# Fitting a minibinder to a strand edge of holo-[acyl-carrier-protein] synthase

An exposed β-strand edge poses two chemical problems at once: its backbone needs hydrogen-bond partners, and its hydrophobic side chains need cover from water. At this site on holo-[acyl-carrier-protein] synthase from Bacilli, a binder must also accommodate nearby charges of both signs. Everything said here about structures and outcomes comes from computational prediction, not measurement.

Target sequence: MIYGIGVDIEEIDRIRKMADRQHFVTKVLTPNEVAVYEALSDKRSAEFLAGRWSAKEAYSKALGTGIGHAVSFQDVEILDDETGKPVLVQHPFEGNGFVSISHTRDLVMTQVLLEGVSEK

Starting binder: DLSRRIEIYPKDGSLRLDLREGNFPLSARLPLSIIGDYEKVVKDLRKRLEELADAAEAGDDKKILKALLKFEKLLLKILKEAADADDNQ

Folding the sequences together gives this model.
């Protein structure tokens, strides 16, 4: 049963223009995600950070419980699988989570769908 | 809660979309900067949210996924048009 859906759209330039990006990185990304981020070029790292930030925003929206405060960024971890598709490898919701991340040159769009395993 | 709530409103530089149908939530946020024809975009978004709410009321996951796909296609169209307009194509 579908529990909830969250969608977030972010301007990648918000990351590119960020004065204290390293503080934001450690706040938003888990250690495993930081490892991926640090291996990327400057261009790719901004896209990665924007995508992961936006996807975690979408995740909290999909939960539907006071957007932004029921879940911390560190509770959600999104890594690519073998085909390069992003996967919610860690998240607090007791059920299945699915994520999609796509972007244009300047914008990222993310979607999260949560599927419940219990009605009560 | 048996009521339907569909709200589309600007806040903090974004257009906010909040749907609740019973216990079914959907929330979305779009930067206002990517919205060309505000009235048309809001009307189109409301239509897709109404369809999604109808599917959620029915409790039919297949209908929900189908309505979500239509909503997603609309969002991608808005993003695409914003990107094209920004490039002055």
């Amino acid at each position: 049963m579908i529990y909830g859906i969250g969608v977030d759209i972010e301007e990648i330039d918000r990351i590119r223009k960020m004065a204290d990006r390293q503080h934001f990185v450690t706040k938003v990304l888990t250690p495993n995600e930081v490892a991926v981020y640090e291996a990327l070029s400057d261009k790719r790292s901004a896209e990665f950070l924007a995508g992961r930030w936006s996807a975690k925003e979408a995740y909290s929206k999909a939960l539907g419980t006071g957007i932004g405060h029921a879940v911390s960024f560190q509770d959600v971890e999104i890594l690519d699988d073998e085909t390069g598709k992003p996967v919610l490898v860690q998240h607090p919701f007791e059920g299945n989570g699915f994520v999609s991340i796509s972007h244009t040159r300047d914008l990222v769009m993310t979607q999260v769908l949560l599927e419940g395993v219990s009605e009560k | 809660d048996l009521s339907r709530r569909i709200e589309i409103y600007p806040k903090d530089g974004s257009l906010r979309l909040d749907l609740r149908e019973g216990n079914f939530p959907l929330s979305a946020r779009l930067p206002l900067s990517i919205i060309g024809d505000y009235e048309k975009v809001v009307k189109d978004l409301r239509k897709r949210l109404e369809e999604l709410a109808d599917a959620a009321e029915a409790g039919d996951d297949k209908k929900i996924l189908k309505a979500l796909l239509k909503f997603e296609k609309l969002l991608l169209k808005i993003l695409k048009e914003a990107a094209d307009a920004d490039d002055n194509q």

The 89-residue binder pairs its third strand with the target's edge and lays its second helix across the adjoining side chains. Each round makes substitutions in the current lead, initially this starting binder.

## Round 1: Leu75Val

Leu75, in the binder's second helix, rests against target Val7 and Met109. The valine variant is inferior by the score and has no reliably predicted placement. Valine is shorter and less comfortable in a helix, and either property could be responsible.

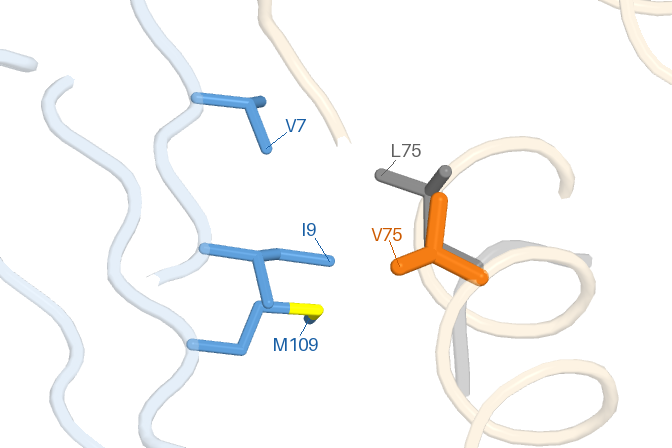
Leu75Val near target Val7, Ile9 and Met109, with the old side chain gray, the new one orange and target residues blue. The close-ups each come from a single predicted structure, whose polar contacts are dashed; the description keeps to bonds found in a majority of the models.

## Round 2: Phe24Ile and Leu75Val

The same valine now accompanies a substitution at strand residue Phe24, which covers target Ile2 and Ile5. By the score, the pair is far inferior, and its placement is uncertain. Since Leu75Val alone costs less, losing the broad aromatic ring probably adds to the damage.

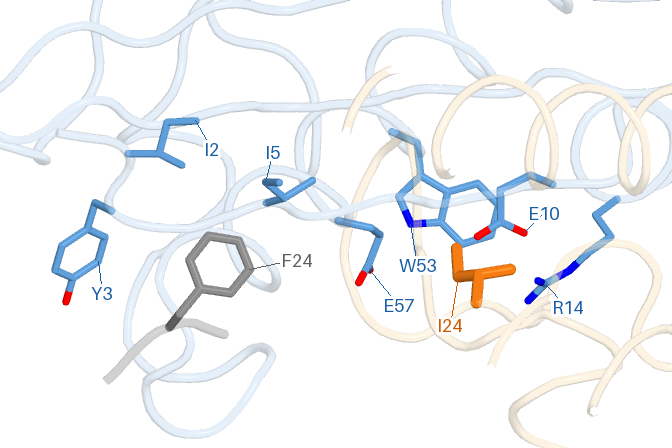
Phe24Ile, with the variant laid onto the earlier design's pose and target residues including Ile2, Tyr3 and Ile5.

## Round 3: Ser33Tyr and Asp86His

Binder loop residue Ser33 hydrogen-bonds to target Glu11, while helix residue Asp86 sits near the like-charged target Asp106. This variant is inferior by the score, with no dependable docking. Losing the small hydrogen-bonding serine may outweigh any relief of repulsion, but the two effects cannot be separated.

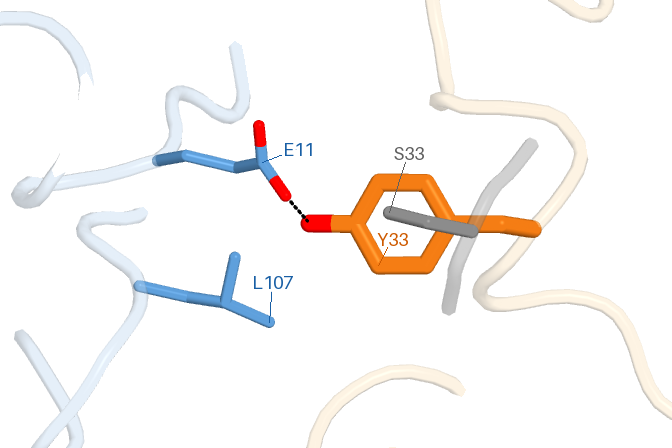
Ser33Tyr beside target Glu11 and Leu107.

## Round 4: Val42Ile and Glu72Thr

Val42, in the binder's first helix, makes no consistent target contact. Glu72, in the second, lies against target Gln111 and hydrogen-bonds to it. The result is about level by the score, so neither substitution is kept. Thr72 retains the hydrogen bond with less packing, and Ile42 stays out of the interface, suggesting that a short polar side chain suffices at 72.

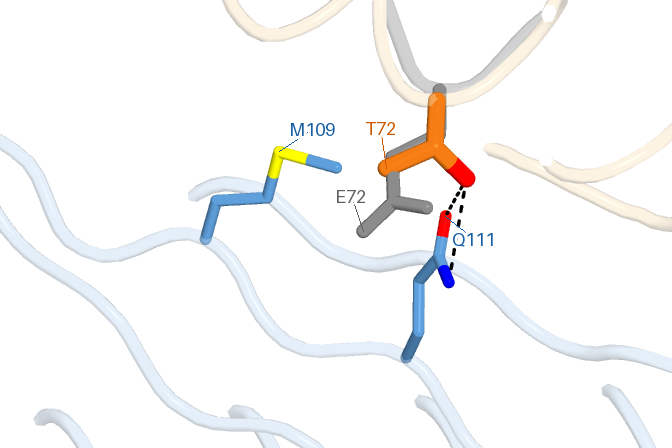
Glu72Thr beside target Met109 and Gln111.

## Round 5: Lys11Glu and Glu72Ala

Lys11, on the binder's first strand, has no regular target partner, whereas Glu72 bonds to target Gln111. The combination proves inferior by the score and cannot be placed reliably. Alanine's side chain cannot hydrogen-bond, a plausible cause, though the charge reversal at 11 may also matter.

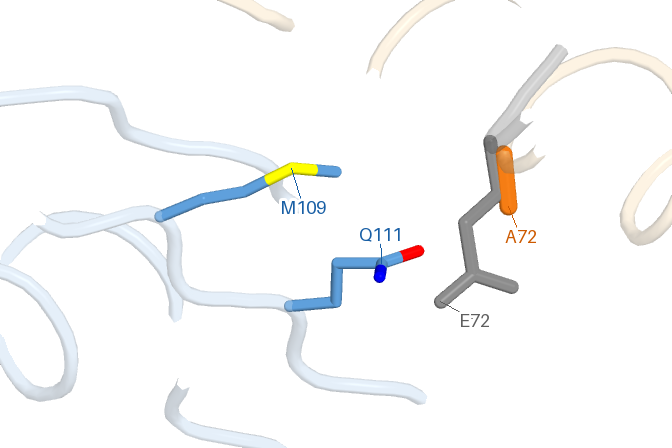
Glu72Ala beside target Met109 and Gln111.

## Round 6: Pro31Asn and Ala83Ile

Pro31, on the pairing strand, touches target Ile9 and Glu11, and helix residue Ala83 meets target Thr104. Together the substitutions are far inferior by the score. No trustworthy contacts are available to explain this, but asparagine gives up a rigid nonpolar ring, and isoleucine may crowd the helix contact.

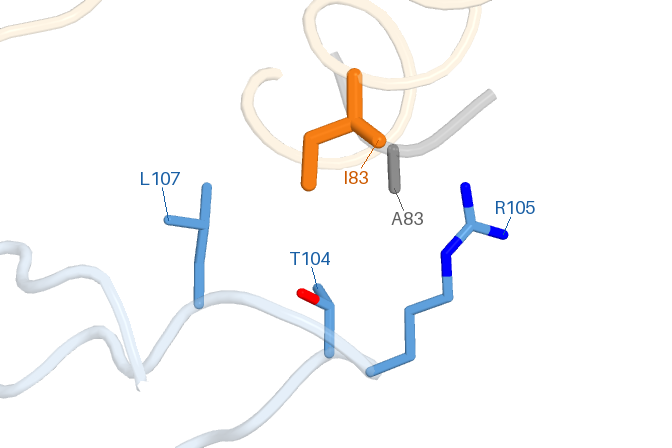
Ala83Ile near target Thr104, Arg105 and Leu107.

## Round 7: Ile34Tyr

From a binder loop, Ile34 leans on target Ile9 and Leu107. Tyrosine is inferior by the score and leaves the complex ill defined. Its long, polar-tipped ring probably fits this aliphatic patch less well.

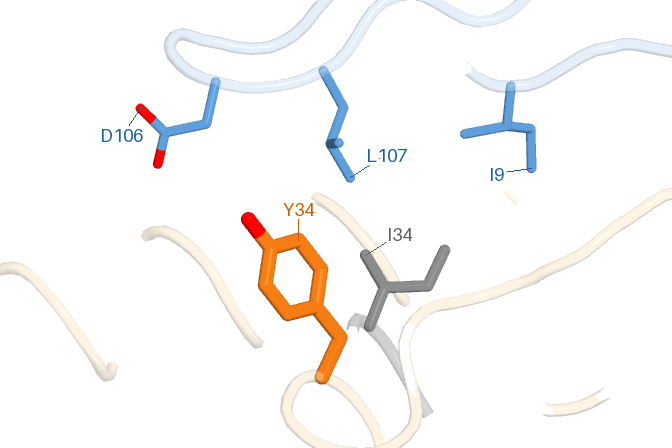
Ile34Tyr near target Ile9, Asp106 and Leu107.

## Round 8: Leu76Ile

Leu76 reaches from the binder's helix to target Met109. By the score, its isomer is inferior, and no convincing arrangement emerges. Size is unchanged, so branching next to the backbone is the likely problem, for either packing or helix stability.

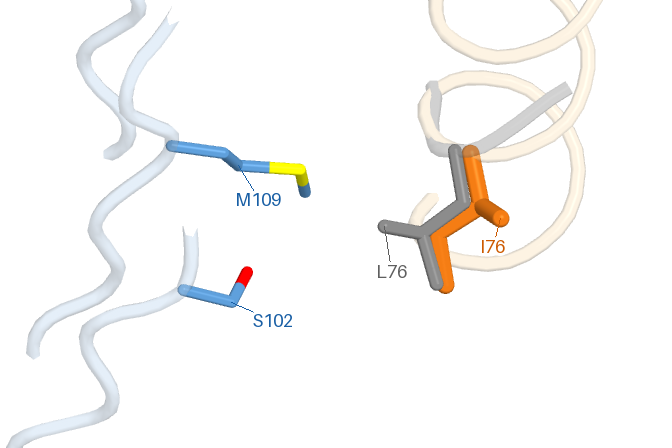
Leu76Ile beside target Ser102 and Met109.

## Round 9: Pro25Arg

Strand residue Pro25 lies against target Gly4 and Gly64 and shares a backbone hydrogen bond with target Ile5. The arginine variant is superior by the score and replaces the starting binder as the current lead.

Arg25 keeps the contacts with target Ile5 and Gly64, lies along target Tyr3 and hydrogen-bonds to the backbone of target Leu63. Its reach probably helps, as may the backbone NH that proline lacks. Elsewhere, binder Glu72 loses its bond to target Gln111.

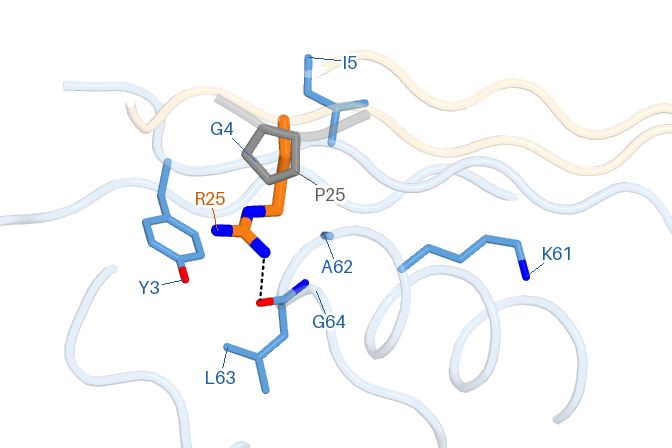
Pro25Arg among target residues including Tyr3, Ile5, Leu63 and Gly64.

## Round 10: Ala28Leu

Ala28 sets its methyl group against target Val7, midway along the pairing strand. Leucine is far inferior by the score, with no settled placement. There may simply be no room for it while the two backbones stay paired.

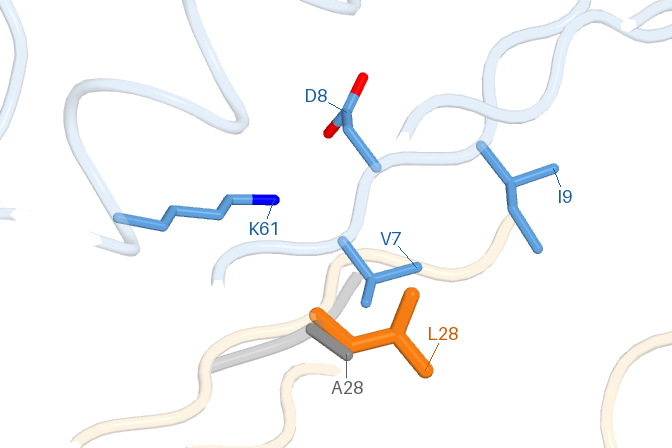
Ala28Leu near target Val7, Asp8, Ile9 and Lys61.

## Round 11: Ser27Phe

Binder Ser27 makes backbone hydrogen bonds with target Ile5 and Val7 and touches target Lys61. This substitution comes out far inferior by the score, and the docking becomes uncertain. A bulky ring next to that lysine could obstruct strand pairing.

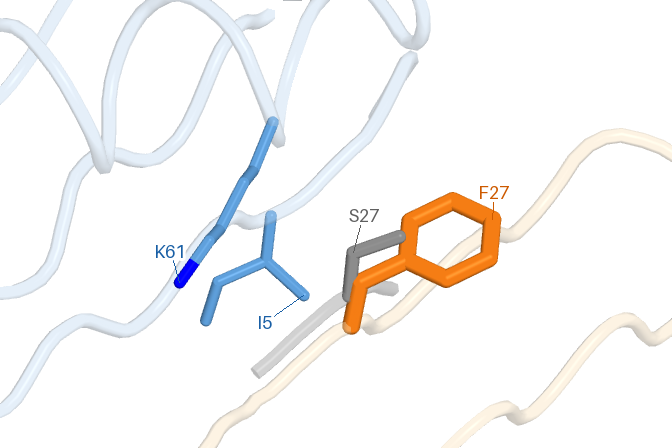
Ser27Phe beside target Ile5 and Lys61.

## Round 12: Arg25Glu and Leu26Val

Binder Arg25 engages target Tyr3, Ile5, Leu63 and Gly64, and its neighbour Leu26 rests on target Ile5. By the score, the variant is far inferior.

The strand appears to slip by two residues. Glu25 takes over Ser27's role, pairing with target Ile5 and Val7 beside target Lys61, while Val26 moves onto target Val7. Binder Arg29 loses its backbone bond to target Val7 and its salt bridge to target Asp8. Attraction between the new glutamate and the lysine might encourage the slip, but neither substitution is tested alone.

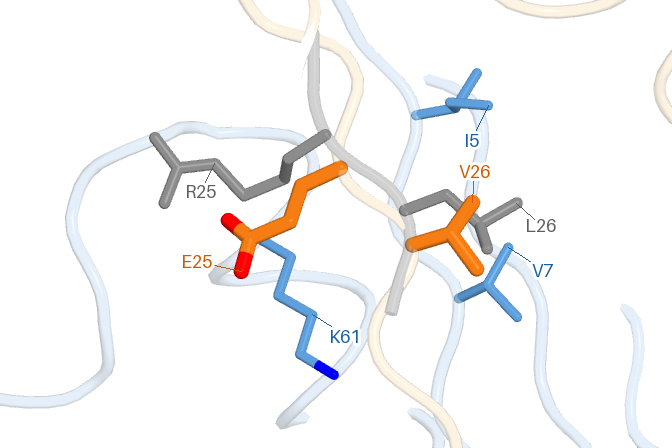
Arg25Glu and Leu26Val near target Ile5, Val7 and Lys61, with the old binder laid onto the new pose.

## Round 13: Leu26Ala and Glu72Thr

In the current lead, Leu26 contacts target Ile5, and Glu72 only grazes target Gln111. The pair is superior by the score, and both substitutions carry forward.

Thr72 restores the hydrogen bond to target Gln111, Ala26 hardly reaches target Ile5, and binder Arg29 gains a bond to the backbone of target Ile9. Threonine may help more than in round 4 because there is now a missing bond to replace. Alternatively, the smaller alanine may let the strands settle together.

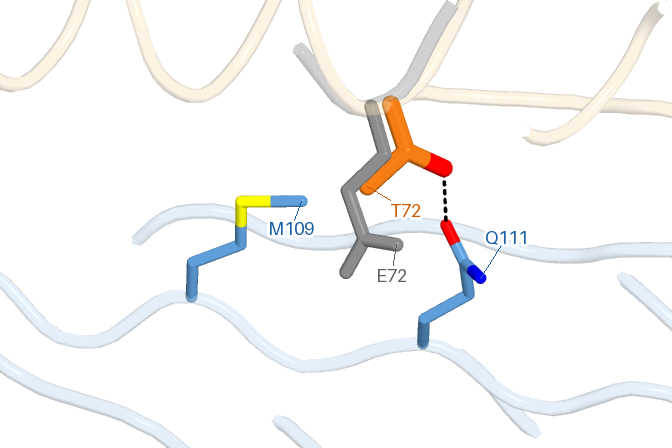
Glu72Thr next to target Met109 and Gln111.

## Round 14: Asn23Glu and Ala26Ser

Binder loop residue Asn23 brushes target Tyr3, and Ala26 has similarly faint contact with target Ile5. The outcome is far inferior by the score, without a credible placement. Such light contacts do not explain the loss; a hydroxyl facing hydrophobic surroundings or the added negative charge could contribute.

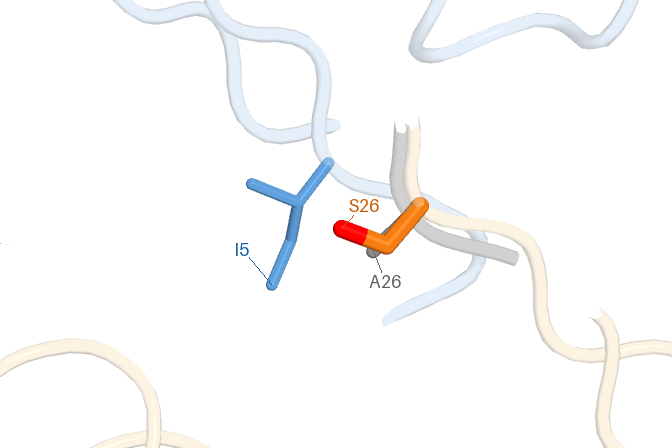
Ala26Ser beside target Ile5.

## Round 15: Asn23Thr and Leu79Met

Asn23 sits at the fringe of target Tyr3, while helix residue Leu79 covers target Ile9, Leu107 and Met109. This variant is superior by the score and becomes the current lead. Both new residues keep the same partners, so the contacts leave the gain unexplained. Flexible methionine may fit the patch better, though Thr23 could share the credit.

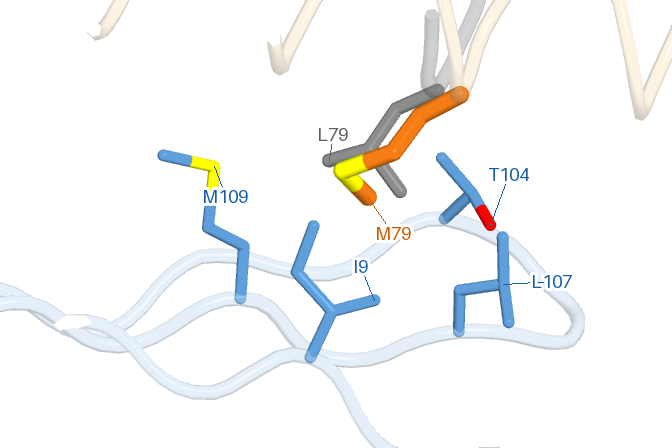
Leu79Met among target Ile9, Thr104, Leu107 and Met109.

## Round 16: Ser27Lys

Binder Ser27 still pairs with target Ile5 and Val7, alongside target Lys61. Lysine is far inferior by the score. The backbone bonds survive and binder Ala83 gains contact with target Thr104, but binder Arg25 loses contact with target Gly64. Charge repulsion may contribute, although the phenylalanine result points to size as the common problem.

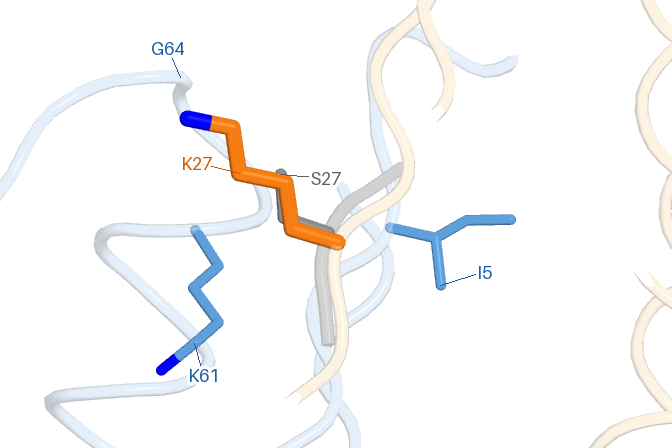
Ser27Lys near target Ile5, Lys61 and Gly64.

## Round 17: Leu75Met

Binder Leu75 spans target Val7 and Met109. Methionine is roughly equivalent by the score and is not adopted. It keeps both partners and adds target Ile9, while binder Ile34, Phe71 and Met79 also gain contacts. Leucine apparently supplies enough reach already.

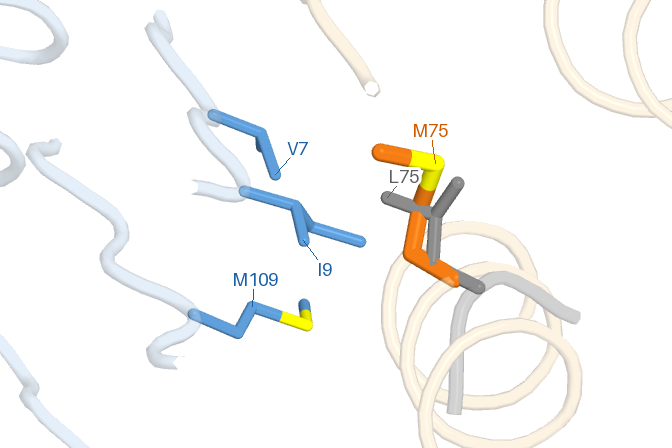
Leu75Met near target Val7, Ile9 and Met109.

## What this target wants from a binder

The best design is the round 15 variant, carrying Asn23Thr, Pro25Arg, Leu26Ala, Glu72Thr and Leu79Met. It is far superior to the start by the score, and its interface is confidently predicted.

Final binder: DLSRRIEIYPKDGSLRLDLREGTFRASARLPLSIIGDYEKVVKDLRKRLEELADAAEAGDDKKILKALLKFTKLLLKIMKEAADADDNQ

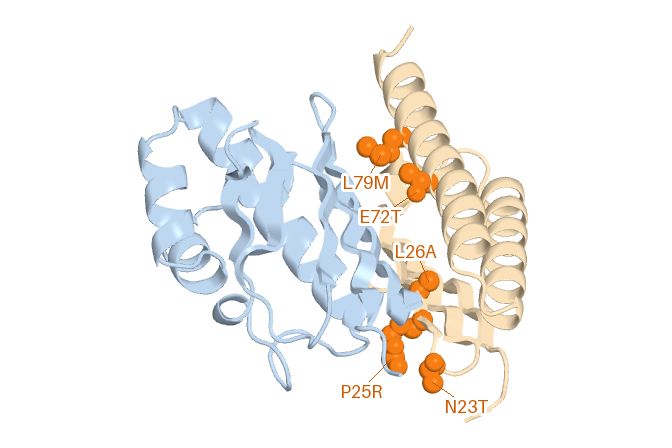
The whole final complex, with the target pale blue, the binder pale orange and side chains that differ from the start as orange spheres.

The predictions favor a binder strand whose residues 25, 27 and 29 pair with the backbone of target Tyr3, Ile5, Val7 and Ile9. Its middle is best kept small, with Ala26, Ser27 and Ala28. Larger side chains belong on either side: Phe24 over target Ile2 and Ile5, Arg25 along target Tyr3, and Arg29 forming salt bridges with target Asp8 and Glu10.

On the helix, they favor leucine or methionine at 75, Leu76 and Met79 over the patch formed by target Val7, Ile9, Leu107 and Met109, with loop residue Ile34 at its border. Binder Thr72 and Ser33 supply short polar partners for target Gln111 and Glu11, respectively.

They disfavor bulk at binder positions 27 and 28, β-branching at 75 and 76, and tyrosine at 34. Acidic residues at 23 and 25 and serine at 26 are also suspect, though that evidence comes only from paired substitutions.